# Side-chain replacements in a minibinder against a bacterial inorganic diphosphatase

The target was a bacterial inorganic diphosphatase, an enzyme that hydrolyses pyrophosphate. The site consisted mostly of loops, with some strand and helix, and mixed charged and nonpolar side chains.

Target sequence: MTQQEGFWQALDDLVANSEIVIDRPRGSRHPRYEEMIYPYDYGYLQGTRAADGDGIDVWVGTQQARQMTGLIVCVDALVRDSEIKILVGCTHEEMEQILAQHNSGLQVGMLIERG

Starting binder, a three-helix design of 69 residues: GRVRRAFRELEKELYEFVVGELGYNYFEFVRILNLFEKETAEVDDVEELRRRYREFVERVRRAHDRMNQ

Here is the predicted structure of the unmutated complex.
Amino acid sequence: MTQQEGFWQALDDLVANSEIVIDRPRGSRHPRYEEMIYPYDYGYLQGTRAADGDGIDVWVGTQQARQMTGLIVCVDALVRDSEIKILVGCTHEEMEQILAQHNSGLQVGMLIERG
Amino acid sequence: GRVRRAFRELEKELYEFVVGELGYNYFEFVRILNLFEKETAEVDDVEELRRRYREFVERVRRAHDRMNQ
């Protein structure tokens, strides 16, 4: 088993054993910044822990099968952190649209598609 | 109270700076706002909050300038 296969298997297990909680449904607006519209369902894996103490962030695309399709690795020079965003059920086009959300200003994202 | 209201005023200023002037998207603005909120969570004085805000904005601008060199 390659290191890449092991990495994806670990993420599969994490997603499969966690409940996805959507707290920003697709098309919803930020309560104070109404121009901020969520292009897809956005939420987190309940029971996991990211660097900020909350669950690991998840974007859910439009595919019926909610399989893990990729991730975005983000680095932020001002906040001085790195994060992952798990992509579930996303088409290639949806993953690119989501990447653009995390690749603005001082945050830089890299999309890693599951091959 | 007065500190909470001052924070909301500064939040609007930060929005105009980050999104309006720097051209960042709303997701990055929320990240920057969360950082400022975290750094000032225990500040209970309006003048101290405004001082922290001015320093914070200067920090963001320097980071922006370095990234775009």

All structures and binding outcomes were predictions, with no experiments to support them. Each step altered the incumbent, the best binder so far, and was compared with it.

## 1. Asn25Ser and Arg31Trp

Asn25Ser with Arg31Trp was predicted to bind worse and was discarded. Binder Arg31 had formed salt bridges with target Asp76, Asp81 and Glu83, while binder Asn25 had hydrogen-bonded to target Gln101 and Ser104. The variant could not be placed reliably, so lost charge pairing was only a possible cause.

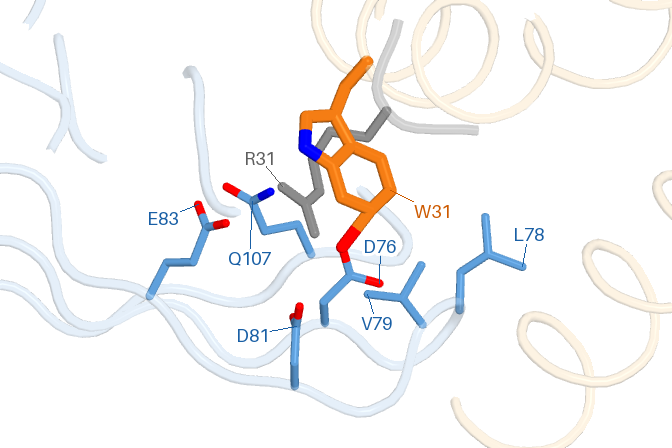
Arg31Trp near target Asp76, Asp81 and Glu83, with the old side chain gray, the new one orange and target residues blue. Here and below, any dashes link polar atoms that lie close in one sampled model; only those that persist from model to model count as bonds in the text.

## 2. Tyr24Leu and Tyr26Ile

Tyr24Leu with Tyr26Ile left predicted binding about the same and was not kept. In the binder's loop, Leu24 retained target Leu106 but lost Gly105. On helix 2, Ile26 gave up a hydrogen bond to target Glu35, still touched Glu35 and Met36, and reached Tyr33. Aliphatic side chains seemed adequate here, although binder Asn25 lost its contacts.

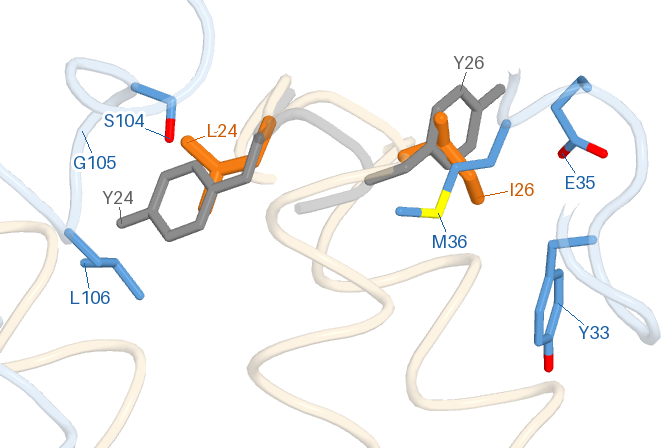
Tyr24Leu and Tyr26Ile with target Tyr33, Glu35, Met36 and Leu106.

## 3. Tyr15Arg and Leu35Ile

Tyr15Arg with Leu35Ile outperformed the starting binder in silico and became the incumbent. On helix 1, Arg15 lost the tyrosine's hydrogen bond to target Glu35 and only grazed target Tyr33. On helix 2, Ile35 kept target Val79 but lost Leu78. Elsewhere, binder Tyr26 reached target Tyr33, and binder Glu28 met target Gly105. These contacts did not clearly explain the gain.

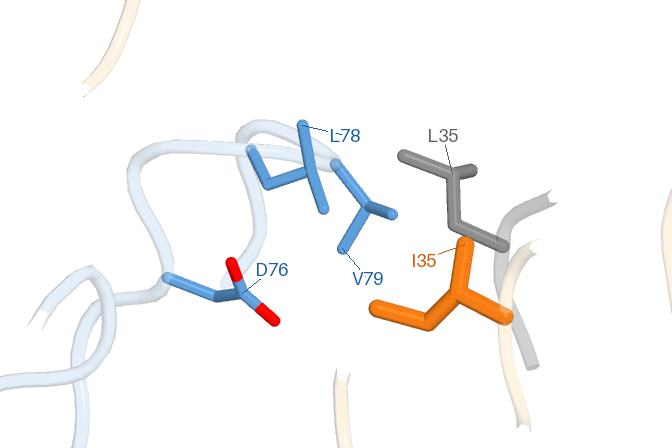
Leu35Ile beside target Leu78 and Val79.

## 4. Glu11Trp and Val60Ile

Glu11Trp with Val60Ile made little difference to modelled binding, and the incumbent stood. On helix 1, Trp11 still lay against target Tyr33, but lost the glutamate's hydrogen bond to it and salt bridge to target Arg32. On helix 3, Ile60 touched target Leu106 as well as Leu78. Added nonpolar contact may have offset the polar losses.

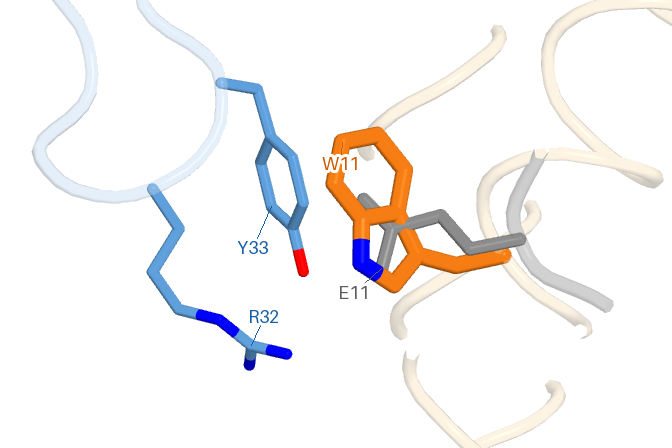
Glu11Trp beside target Arg32 and Tyr33.

## 5. Leu33Ile

Leu33Ile was expected to enhance affinity and was carried forward. Both isomers rested against target Tyr33 from helix 2. Binder Arg15 gained a salt bridge with target Glu35, and binder Asn25 recovered its hydrogen bond to the target Gln101 backbone. The β-branched side chain may have adjusted how the binder sat.

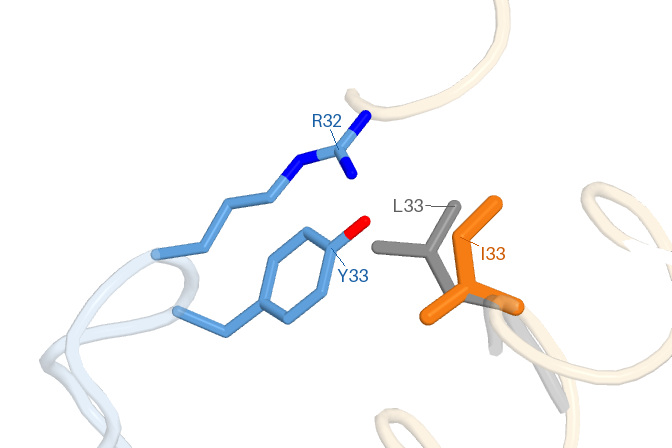
Leu33Ile near target Arg32 and Tyr33.

## 6. Arg31Tyr and Glu39Asp

Arg31Tyr with Glu39Asp, both on helix 2, was predicted to bind far worse and was dropped. Binder Tyr31 offered target Asp76 a hydrogen bond in place of a salt bridge and lost target Gln107. Binder Asp39 lost only a marginal contact with target Val79, making the missing positive charge the likelier cause.

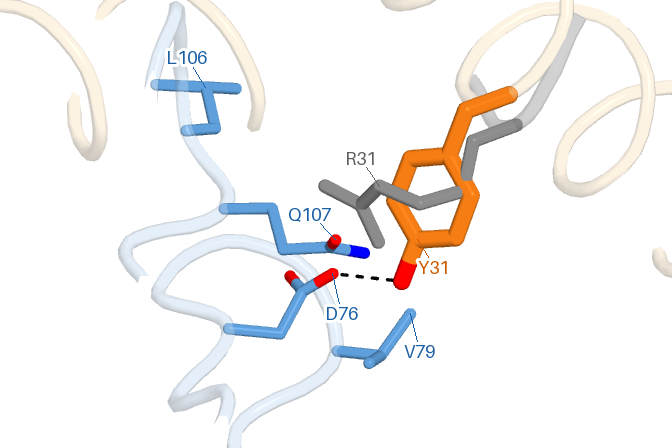
Arg31Tyr with target Asp76 and Gln107.

## 7. Ile35Leu and Ala63Leu

Ile35Leu with Ala63Leu was predicted to bind far better and became the incumbent. The restored binder Leu35 again touched both target Leu78 and Val79. On helix 3, alanine had reached only target Leu106, whereas Leu63 spanned Ala77, Leu78 and Leu106. Fuller burial of this hydrophobic patch probably helped, though neither replacement was tested alone.

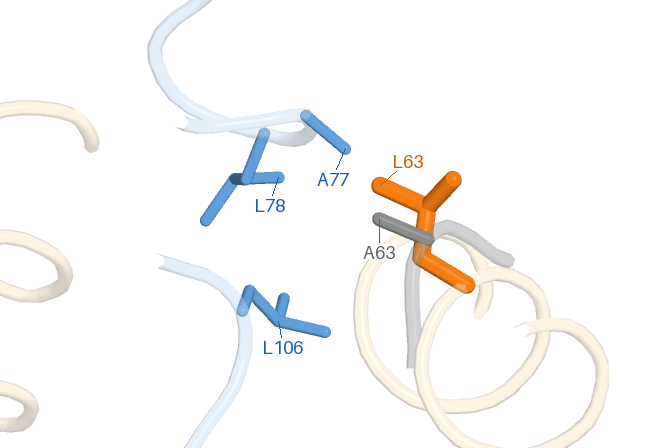
Ala63Leu with target Ala77, Leu78 and Leu106.

## 8. Glu28Asp

Glu28Asp underperformed in silico and was rejected. On helix 2, Glu28 had lain along target Gly105 and Leu106 and hydrogen-bonded to the backbone of Leu106 and Gln107. Aspartate, one methylene shorter, bonded instead to target Ser104 and Gly105, while binder Asn25 lost some of its contact with Ser104. The shorter acid may have disturbed this polar network.

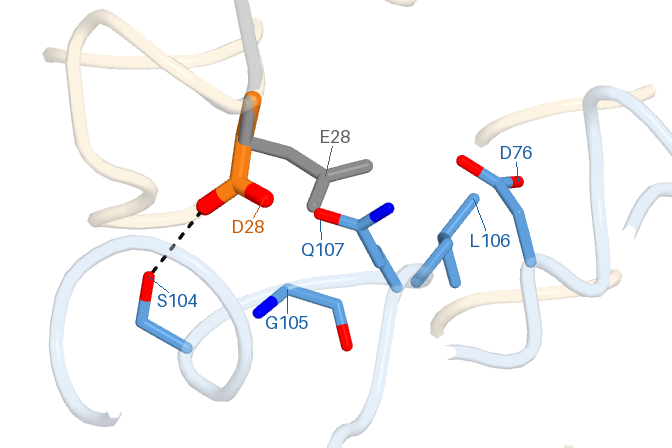
Glu28Asp with target Ser104, Gly105, Leu106 and Gln107.

## 9. Glu11Arg and Tyr24Leu

Glu11Arg with Tyr24Leu was expected to reduce affinity sharply, so the incumbent remained. Binder Arg11 put a positive charge beside target Arg32, where there had been a salt bridge. Binder Leu24 again kept target Leu106 and lost Gly105. Because Leu24 had been tolerated in step 2, charge repulsion was the more plausible explanation.

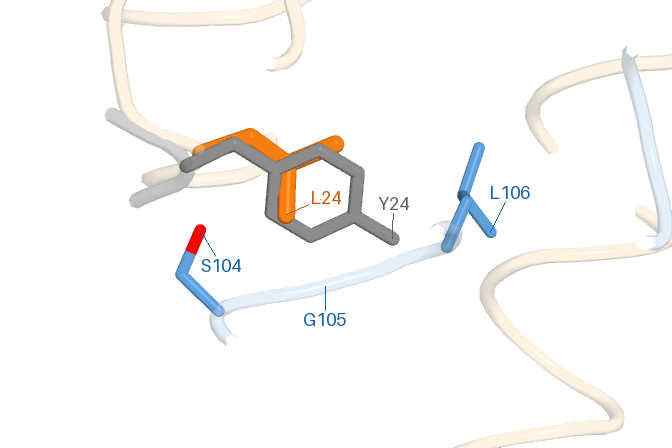
Tyr24Leu near target Gly105 and Leu106.

## 10. Glu11Ile and Val60Leu

By the model, Glu11Ile with Val60Leu was far less likely to bind, and it was set aside. Binder Ile11 lost the salt bridge to target Arg32 and, unlike Trp11 earlier, nearly all contact with target Tyr33. Binder Phe29 also left that ring, and binder Leu60 shifted from target Leu78 to Leu106. Reduced coverage of either Tyr33 or Leu78 could have been responsible.

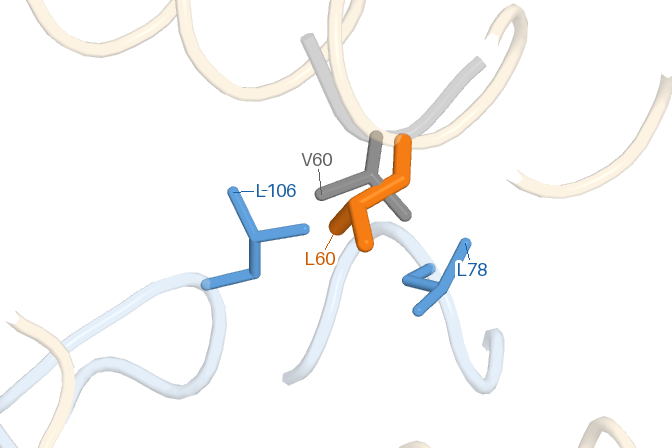
Val60Leu with target Leu78 and Leu106.

## 11. Glu28Ala

Glu28Ala roughly matched the incumbent in silico and was not adopted. Alanine touched target Ser104 and gave up the hydrogen bonds to the backbone of target Leu106 and Gln107. It also removed a negative charge near target Asp76, so the glutamate's benefits and costs may have roughly cancelled.

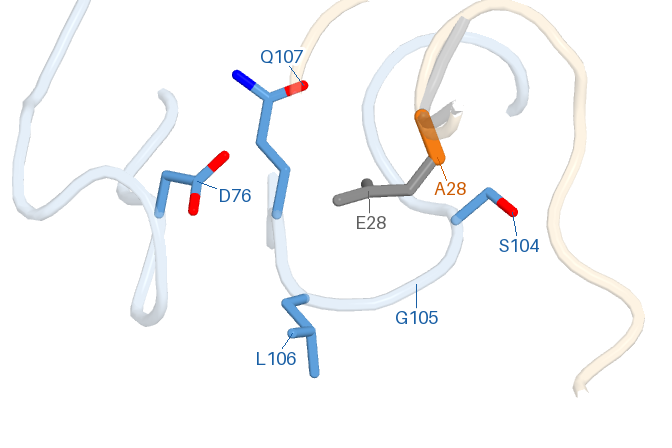
Glu28Ala with target Asp76, Ser104, Leu106 and Gln107.

## 12. Arg15Lys and Tyr24His

Arg15Lys with Tyr24His was expected to hurt binding and was not retained. Binder Lys15 preserved the salt bridge with target Glu35. Binder His24 hydrogen-bonded to the target Ser104 backbone but lost Leu106, which both tyrosine and leucine had reached. That nonpolar contact may have mattered more than the new bond, although a cost from lysine could not be excluded.

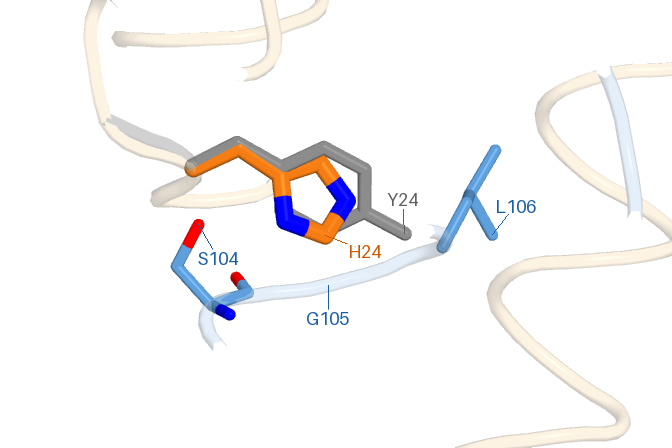
Tyr24His beside target Ser104, Gly105 and Leu106.

## 13. Glu28Asn and Arg31Tyr

Glu28Asn with Arg31Tyr underperformed by a wide margin in silico and was discarded. Binder Asn28 kept a hydrogen bond to the target Leu106 backbone. Binder Tyr31 exchanged the salt bridges with target Asp76, Asp81 and Glu83 for a hydrogen bond to Lys85. The unpaired acids were a likely cause, though the asparagine may have contributed.

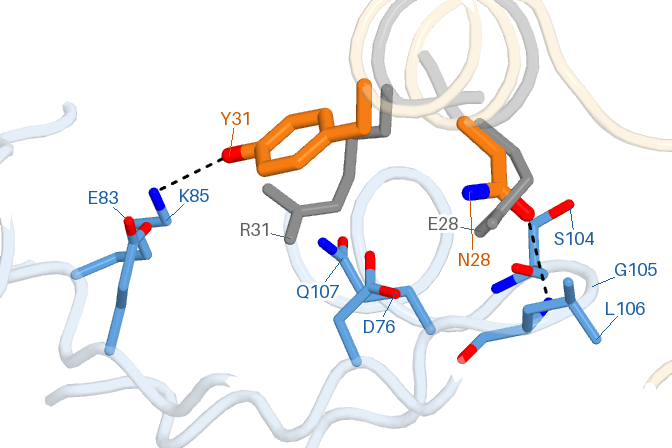
Glu28Asn and Arg31Tyr with target Asp76, Glu83, Lys85 and Leu106.

## 14. Phe7Glu and Asn25Tyr

Phe7Glu with Asn25Tyr was predicted to bind far worse, leaving the incumbent in place. On helix 1, Phe7 had only brushed target Arg32, whereas binder Asn25 had hydrogen-bonded to target Gln101 and Ser104. A bulky ring might not have fitted there, but the variant's position on the target was too uncertain to tell.

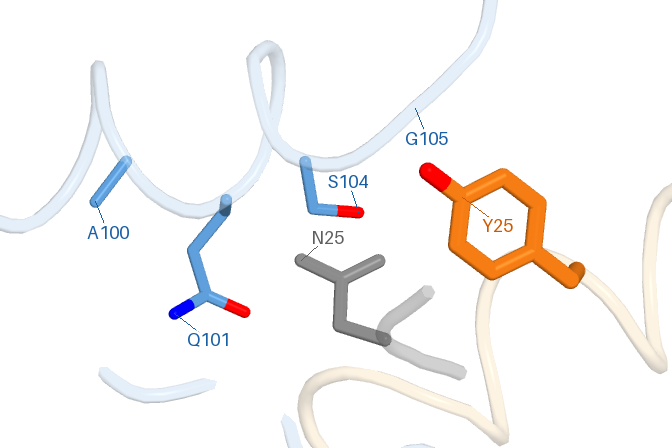
Asn25Tyr, overlaid on the incumbent's pose, near target Gln101 and Ser104.

## 15. Ile32Val and Asn34Phe

Ile32Val with Asn34Phe, both on helix 2, was expected to reduce affinity greatly and was rejected. The smaller Val32 still touched target Leu78, and Phe34 settled against target His30 and Tyr33, where asparagine had made little contact. However, binder Asn25 and Glu28 lost hydrogen bonds to target Ser104 and Leu106, respectively. The pair may have unsettled the binder on that loop.

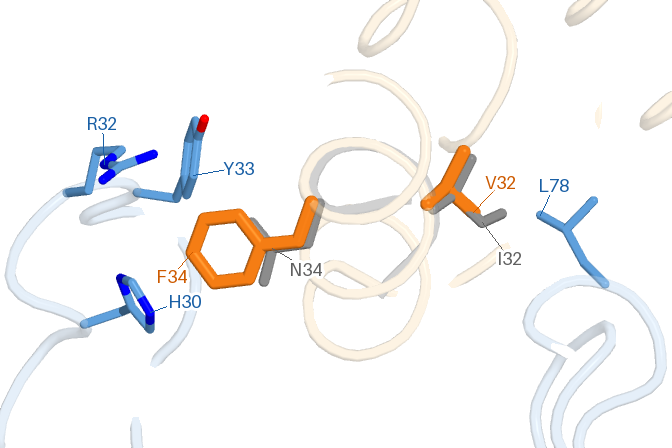
Ile32Val and Asn34Phe with target His30, Tyr33 and Leu78.

## 16. Arg31Tyr and Met67Leu

Arg31Tyr with Met67Leu was much less likely to bind, by the model, and was dropped. On helix 3, Leu67 kept the methionine's contact with target Leu106. Binder Tyr31 again bonded to target Lys85 instead of the acidic cluster, suggesting once more that the lost charge was costly.

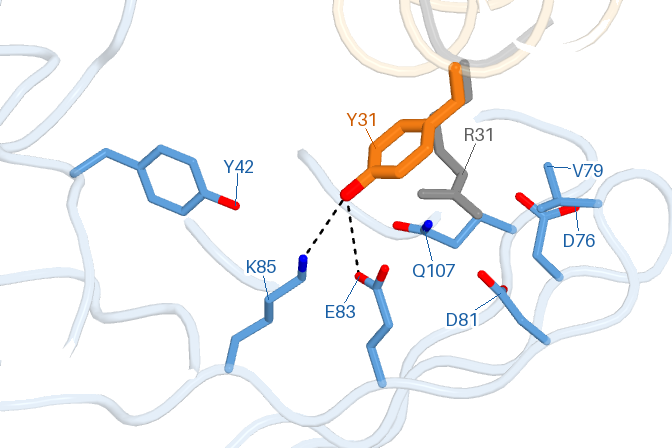
Arg31Tyr with target Asp76, Asp81, Glu83 and Lys85.

## The final design and the target's preferences

The best design came from step 7 and carried Tyr15Arg, Leu33Ile and Ala63Leu. It was predicted to bind far better than the start, with a confidently modelled interface.

Final sequence: GRVRRAFRELEKELREFVVGELGYNYFEFVRIINLFEKETAEVDDVEELRRRYREFVERVRRLHDRMNQ

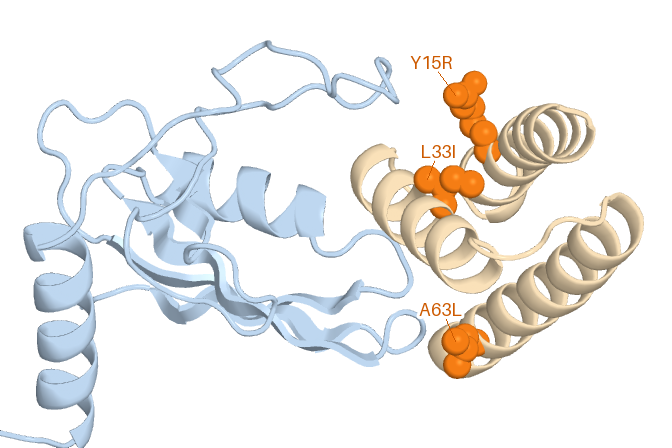
The final complex, with the target pale blue, the binder pale orange and side chains that differ from the start as orange spheres.

The predictions favored arginine at binder position 31, facing target Asp76, Asp81 and Glu83. Every variant with an aromatic residue there fared worse, though each carried a second replacement. They also favored hydrophobic cover over target Ala77, Leu78, Val79 and Leu106, supplied by binder Leu35 and Leu63 together with Tyr24, Ile32, Val60 and Met67.

Around target Tyr33 and Met36, the preferred binder presented Tyr26, Phe27, Phe29, Val30 and Ile33, with isoleucine outperforming leucine in silico at position 33. Complementary charges accompanied this patch: binder Glu11 and Glu37 paired with target Arg32, and binder Arg15 with target Glu35. In the binder's loop, the small amide of Asn25 suited target Gln101 and Ser104.

At binder position 28, the predictions accepted glutamate or alanine but disfavored aspartate. On the weaker evidence of paired replacements, they also favored avoiding arginine or isoleucine at 11, histidine at 24, serine or tyrosine at 25, leucine at 60, and valine at 32 combined with phenylalanine at 34.